# Mutating a minibinder against a CopG family protein

The starting design was a 67-residue minibinder aimed at a CopG family DNA-binding protein from Photobacterium aphoticum, or possibly one domain of it. All structures and binding effects here are model predictions, and experiments might show something different.

Target sequence: MFFSIGIESPKSDNDAYGIAVPALCVGHYGCFSAADSLADVTRCAQDAISSILMCMVDDQFDIRGLVDAGTLVYQTQEDYAHCDTWLMVEVDLSGYLAG

Starting binder: MVKQVSLEELIESGLYEPAAVNRIARILEELNAEDFEIYVDEDSLTIILRDGEEVKFFVKPRRRKKQ

The predicted pose of the binder on its target:
């Protein structure tokens, strides 16, 4: 499955890159990560997605119902207006569905 | 290590993405949560409601503490 991630560039030397995963901000869940460099963003996003997917499976939440609306939809939403860059990352759901 | 925090402490820390903090506040308001506990462990945040329901976030601090 592909997930949209919103990236906010740091405002100061003390800030990391902010990462939001809107498709996992559903129900009683949220998924927000951070990376020290732009090169680490994809890896950090995939780790965060995997962690929330594991929580969802443990709770018997049906991950087959997850939908990514696409970056163009999310970037218009107020909650993600601070994100200056959007990209898609892939995380394989098959390992979580077998459980 | 797991640490119990208040919503006010979470907000005042300034460590987390505002969208994450705002979503937490919105969820608690929608649930009319009166009694809840917030637990933070490294990259996870769990809110335990009075009826045992859980709100689960992956939320990594975006701001570094001052040196």
């Amino acid at each position: 499955m592909f997930f949209s991630i919103g990236i906010e560039s740091p405002k100061s030397d003390n800030d990391a890159y902010g990462i939001a995963v809107p498709a996992l901000c559903v129900g009683h869940y949220g998924c927000f990560s951070a990376a020290d460099s732009l090169a680490d963003v994809t890896r950090c996003a995939q780790d965060a997605i995997s962690s929330i997917l594991m929580c969802m499976v443990d709770d018997q939440f049906d991950i087959r119902g997850l939908v990514d609306a696409g970056t163009l939809v999310y970037q218009t939403q107020e909650d993600y207006a601070h994100c200056d860059t959007w990209l898609m990352v892939e995380v394989d759901l098959s390992g979580y569905l077998a459980g | 290590m797991v640490k119990q925090v208040s919503l006010e402490e979470l907000i005042e820390s300034g460590l987390y993405e505002p969208a994450a903090v705002n979503r937490i506040a919105r969820i608690l308001e929608e649930l009319n949560a009166e009694d809840f506990e917030i637990y933070v462990d490294e990259d996870s945040l769990t809110i335990i409601l009075r009826d045992g329901e859980e709100v689960k976030f992956f939320v990594k601090p975006r701001r570094r503490k001052k040196q």

The binder's third strand paired with the target's backbone from His28 to Phe32. Its second helix lay over target Phe32 and the loop from Cys25 to His28, while its basic tail ran past target Glu8 and Asn14 to Ala16. Each mutant was made from, and compared with, the best design so far, called the reference. Mutations always refer to binder residues.

## Val55→Ile

Val55, in the third strand, rested against target His28. Upon Val55→Ile, the complex was predicted to form about as readily. Isoleucine leaned on the same histidine, and its extra carbon apparently added little. The starting design remained the reference.

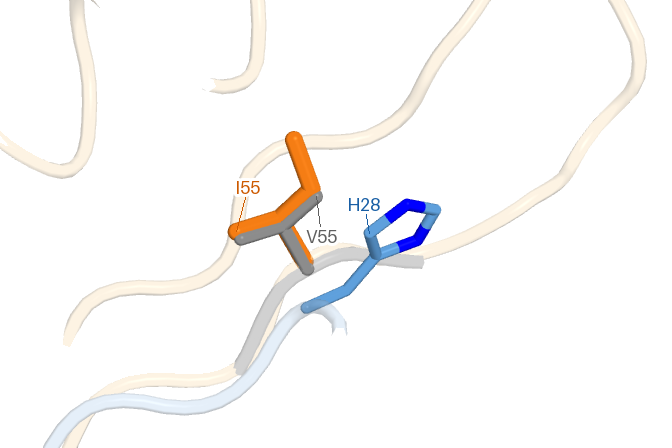
Val55→Ile beside target His28, with the old side chain gray, the new one orange and target residues blue. The close-ups each come from a single predicted structure, whose polar contacts are dashed; only those that persist from model to model count as bonds in the text.

## Arg63→Asn

Arg63, in the tail, formed a salt bridge with target Asp15. The computed call for Arg63→Asn was that binding stayed flat. Asparagine hydrogen bonded to Asp15 instead, and binder Lys65 came against target Asn14. The charge seemed dispensable, but the mutation was not kept.

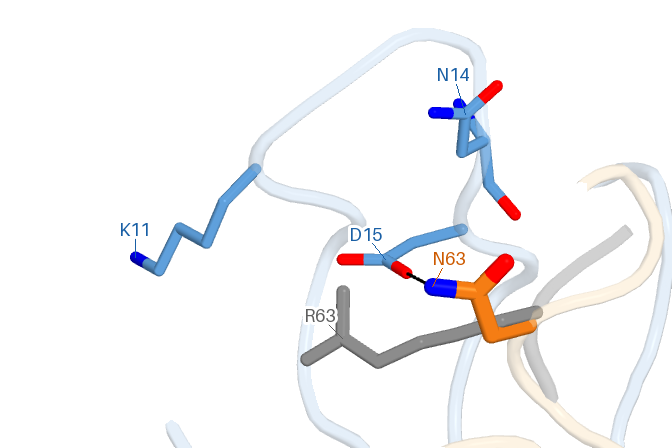
Arg63→Asn with target Lys11, Asn14 and Asp15.

## Arg63→Val

The same arginine, paired with target Asp15, was next replaced by a nonpolar residue. With Arg63→Val, predicted binding was essentially unaffected. Valine only grazed target Asn14 and Asp15, so even a hydrogen bond appeared unnecessary here, perhaps because water competes well for exposed polar groups. Arg63 stayed.

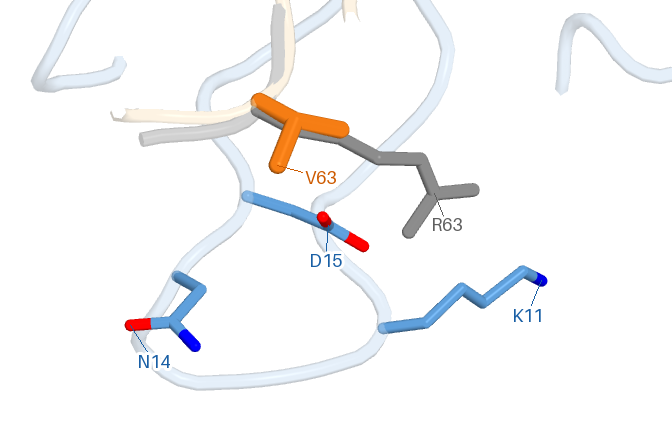
Arg63→Val with target Lys11, Asn14 and Asp15.

## Phe58→His

Phe58, in the third strand, paired through its backbone with target Gly30 and Phe32. Its ring touched target Cys31 and Ser33, along with Ala48, Ser51 and Ile52 on a helix. The binding outlook for Phe58→His was likely positive, and this mutant became the reference.

Histidine preserved the pairing and the helix contacts, gave up the packing on Cys31 and Ser33, and added a hydrogen bond to the backbone of Phe32. Binder Val59 took over from Lys60 in backbone bonding to Phe32, and both Val59 and binder Glu17 settled against that residue. A ring able to hydrogen bond probably suited this partly polar site better than a purely hydrophobic one.

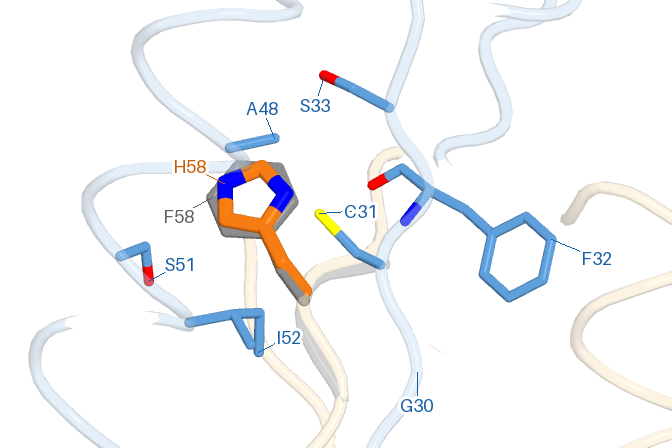
Phe58→His with target Gly30 to Ser33, Ala48, Ser51 and Ile52.

## Arg62→Lys

Arg62, in the tail, made a salt bridge with target Glu8, lay against Gly18 and bonded to the backbone of Ala16. Upon Arg62→Lys, the modelled complex formed about as readily. Lysine reproduced these contacts, suggesting that either long, positive side chain could serve. The reference was unchanged.

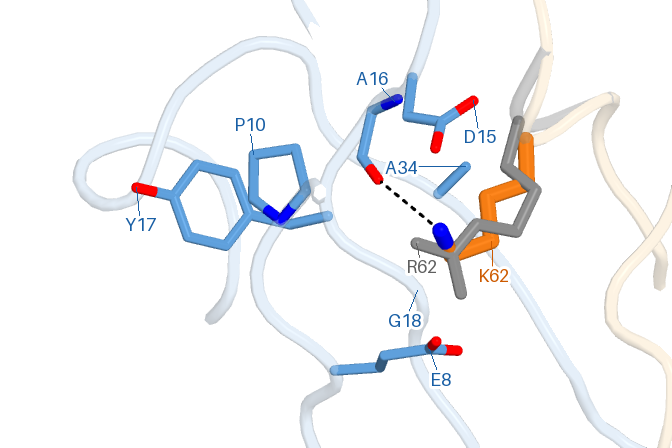
Arg62→Lys with target Glu8, Pro10, Asp15 to Gly18 and Ala34.

## Ile27→Lys

Ile27, in the second helix, sat against target His28. For Ile27→Lys, the call was that predicted binding went down. Lysine left His28 and hydrogen bonded to the backbone of target Gly27. Binder Arg23 also lost its packing on target Val26, and binder Val59 its backbone bond to target Phe32. A flexible, charged side chain was probably a poor substitute for hydrophobic bulk beside this loop. Ile27 was retained.

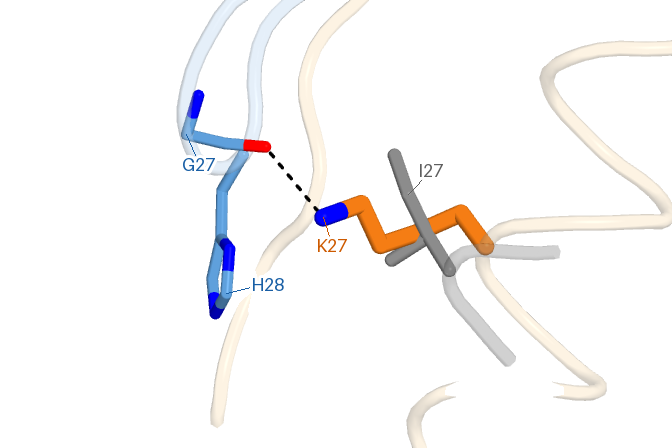
Ile27→Lys with target Gly27 and His28.

## Lys60→Val

Lys60, just beyond the third strand, touched target Ser33. As for Lys60→Val, computed binding was largely unaffected. Valine reached both Ser33 and Ala34, while binder Val59 lost its backbone bond to target Phe32. The gain and loss may have offset each other, and the mutation was set aside.

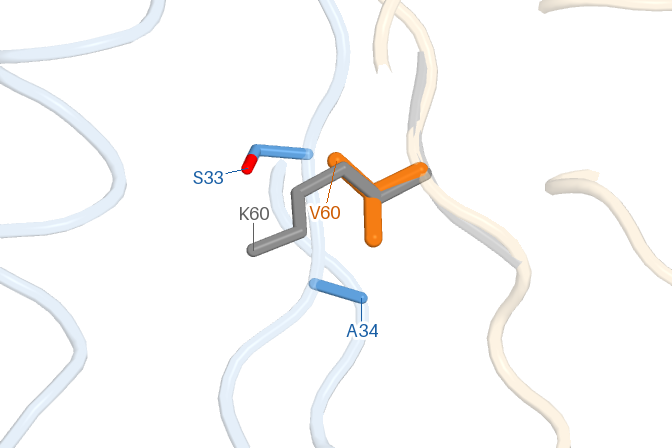
Lys60→Val with target Ser33 and Ala34.

## Glu53→Gln

Glu53, in the third strand, lay against target His28. The outlook for binding after Glu53→Gln was likely neutral. Glutamine only brushed the histidine, which suggested that neither the negative charge nor close contact mattered much here. Glu53 stayed in the reference.

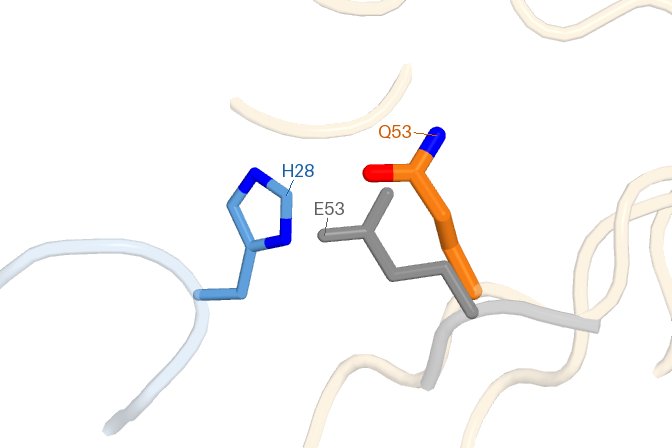
Glu53→Gln beside target His28.

## Glu17→Ile

Glu17, in the loop before the second helix, touched target Phe32 and hydrogen bonded to His82, but also sat near the like charge of target Glu8. Upon Glu17→Ile, the complex was predicted to form more readily. This mutant, which also carried His58, became the reference.

Isoleucine nestled against target Gly18, Ala20 and Phe32. Binder Pro18, Ala19 and Arg23 gained contacts with target His82, Tyr80 and Phe32, respectively, although binder Ile27 drew away from target His28 and binder Arg62 lost some of its contacts. Removing the repulsion and covering a nonpolar patch probably both helped, but this mutation could not separate the effects.

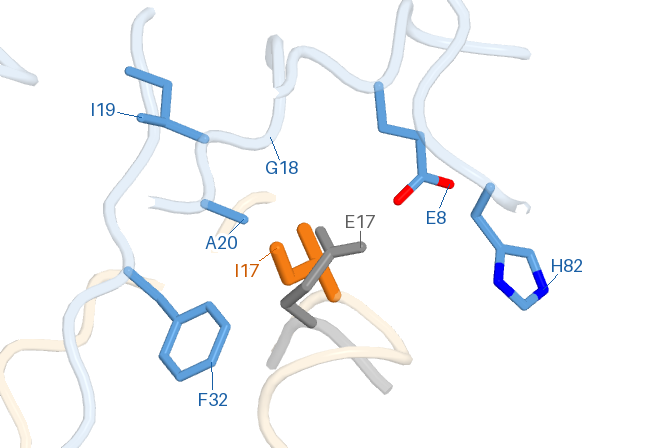
Glu17→Ile with target Glu8, Gly18, Ile19, Ala20, Phe32 and His82.

## Val55→Asn

Val55 still rested on target His28. The computed call for Val55→Asn was that binding fell sharply. Asparagine kept touching His28 and even hydrogen bonded to it, but binder Lys56 and Phe57 both lost contact with target Tyr29. Valine and isoleucine are hydrophobic, β-branched and well suited to strands, whereas asparagine is none of these, so it may have unsettled the pairing strand. Val55 was retained.

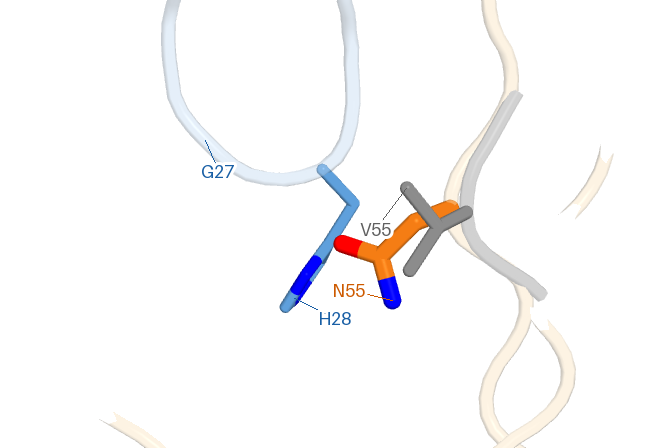
Val55→Asn with target Gly27 and His28.

## Lys60→Val with Ile17 present

Lys60 touched target Ser33 in this reference too. On the matter of Lys60→Val, predicted binding was again about the same. Valine added target Ala34, this time with no loss elsewhere, so the extra contact itself seemed worth little. Lys60 stayed.

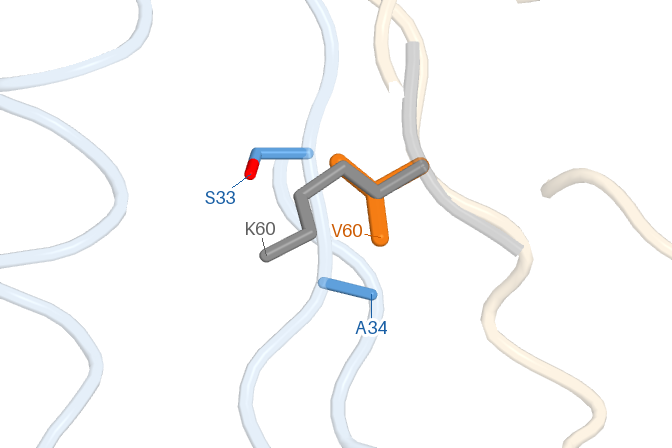
Lys60→Val with target Ser33 and Ala34.

## Arg23→Trp

Arg23, in the second helix, hydrogen bonded to the backbone of target Cys25, Val26, Gly27 and Tyr29, and lay against Cys25, Val26 and Phe32. The predicted binding outlook for Arg23→Trp was strongly negative.

Tryptophan kept the packing, but of the hydrogen bonds only that to Tyr29 survived. Binder Glu53 also left target His28, and binder Lys56 left target Tyr29. Arginine's guanidinium group can donate to several backbone carbonyls at once, and the rigid indole, with its lone NH, probably could not hold the loop in the same way. The mutation was dropped.

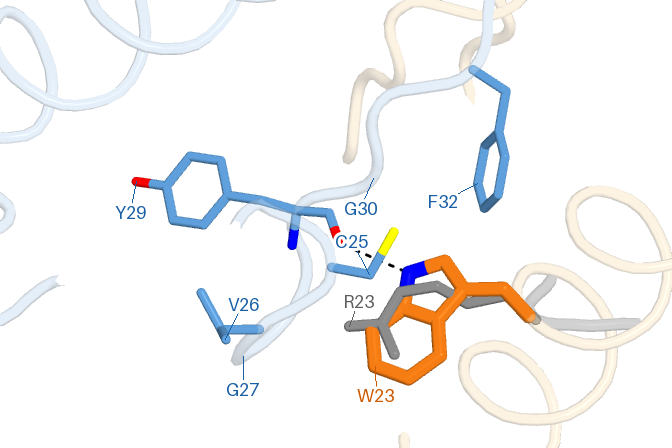
Arg23→Trp with target Cys25, Val26, Gly27, Tyr29, Gly30 and Phe32.

## Arg26→Val

Arg26, also in the second helix, formed a salt bridge with target Asp79. Upon Arg26→Val, the complex was expected to form about as readily. Valine made no lasting contact with the target, so the salt bridge apparently contributed little. The reference stood.

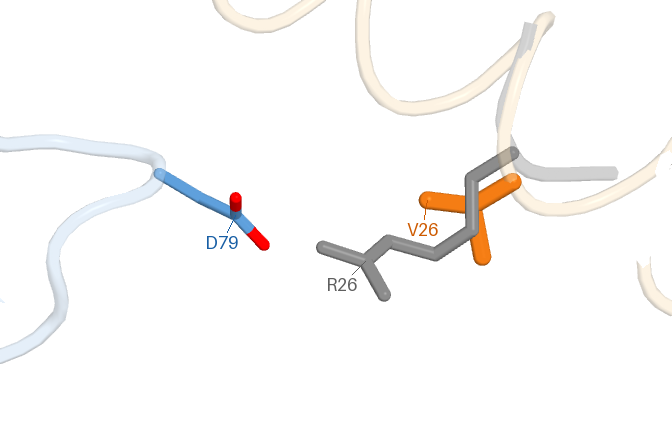
Arg26→Val near target Asp79.

## Lys66→Met

Lys66, near the end of the tail, only skimmed target Asn14. The call for Lys66→Met was that modelled binding stayed flat. Methionine remained just as peripheral. Binder Arg64 gained bonds to the backbone of target Asp13 and Asp15, while binder Glu53 lost target His28, with no evident net effect. The mutation was not carried forward.

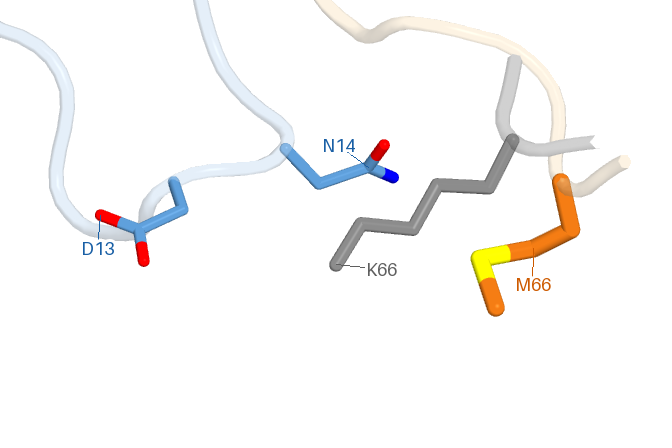
Lys66→Met with target Asp13 and Asn14.

## Arg26→Lys

The arginine bridging to target Asp79 was next exchanged for another basic residue. With Arg26→Lys, computed binding was essentially unaffected. Lysine maintained the salt bridge. Since keeping and removing the charge gave similar results, the position appeared permissive, and Arg26 was left in place.

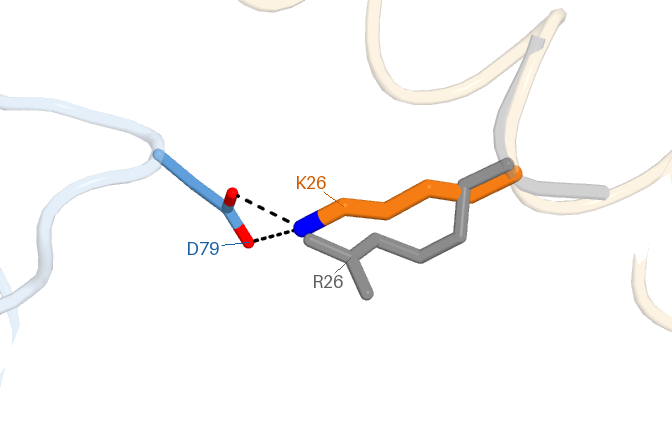
Arg26→Lys near target Asp79.

## Lys56→Arg

Lys56, in the third strand, paired with the backbone of target His28 and Gly30, touched Tyr29 and Cys55, and made a salt bridge with Asp59. For Lys56→Arg, the binding outlook was likely neutral. Arginine preserved all of these interactions, which probably explained the similar result. Lys56 stayed.

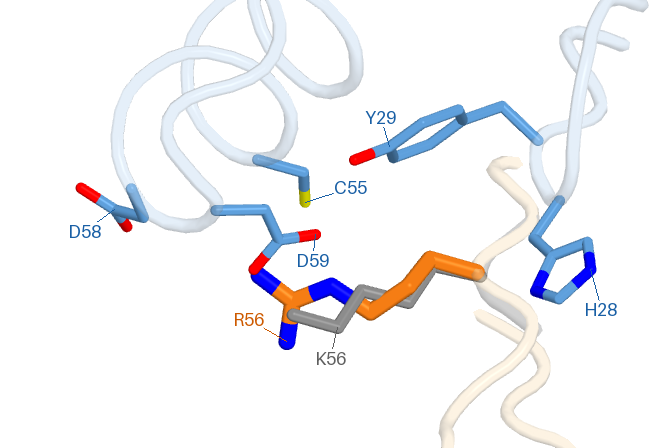
Lys56→Arg with target His28, Tyr29, Cys55, Asp58 and Asp59.

## Lys66→Pro

Lys66 had only a glancing contact with target Asn14. Upon Lys66→Pro, the modelled complex formed about as readily. Proline had no persistent target contact. As with methionine, the result suggested that this position lay outside the working interface, and the reference was unchanged.

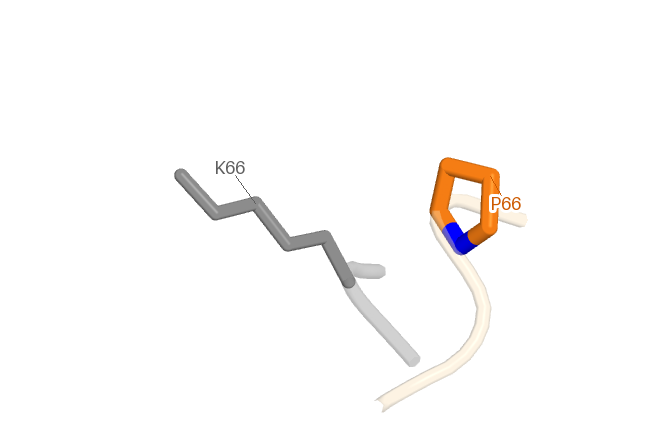
Lys66→Pro, with the old binder laid onto the new pose and no target residue close enough to be drawn.

## The design with Glu17→Ile + Phe58→His

The best design overall carried Glu17→Ile + Phe58→His. It was predicted to bind far better than the start, with a confidently modelled interface.

Final binder: MVKQVSLEELIESGLYIPAAVNRIARILEELNAEDFEIYVDEDSLTIILRDGEEVKFHVKPRRRKKQ

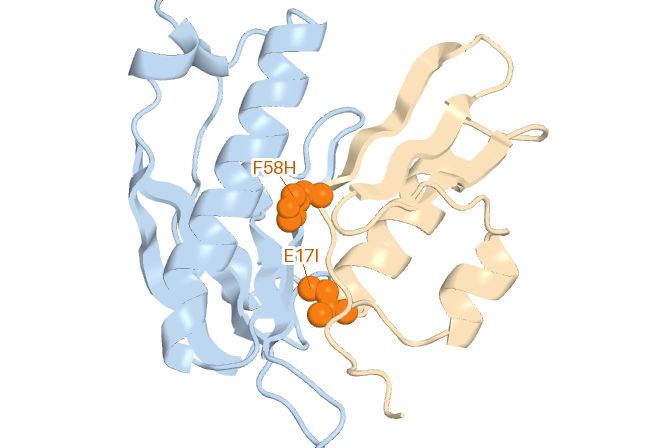
The whole final complex, with the target pale blue, the binder pale orange and the side chains at Glu17→Ile and Phe58→His as orange spheres.

## What this target wants from a binder

The predictions favored a binder strand paired with target His28 to Phe32, with a hydrophobic, β-branched residue at binder position 55. At position 58, they preferred histidine to phenylalanine, probably because it could both pack on the target helix and hydrogen bond to the backbone of Phe32. Beside the strand, they favored nonpolar isoleucine at position 17, over target Gly18, Ala20 and Phe32, and arginine at position 23, holding the backbone from target Cys25 to Tyr29. Isoleucine was also preferred to lysine at position 27, although it no longer packed on target His28 in the final model.

Lysine and arginine served equally at positions 56 and 62, facing target Asp59 and Glu8, but removal of those charges was not tested. Binder positions 26, 53, 60, 63 and 66 tolerated every substitution tried.

The predictions argued against an acidic residue near target Glu8, tryptophan in place of Arg23, and polar replacements for Ile27 or Val55. At those last two positions, a new hydrogen bond came with weaker predicted binding, so such a bond is best judged together with the packing lost around it.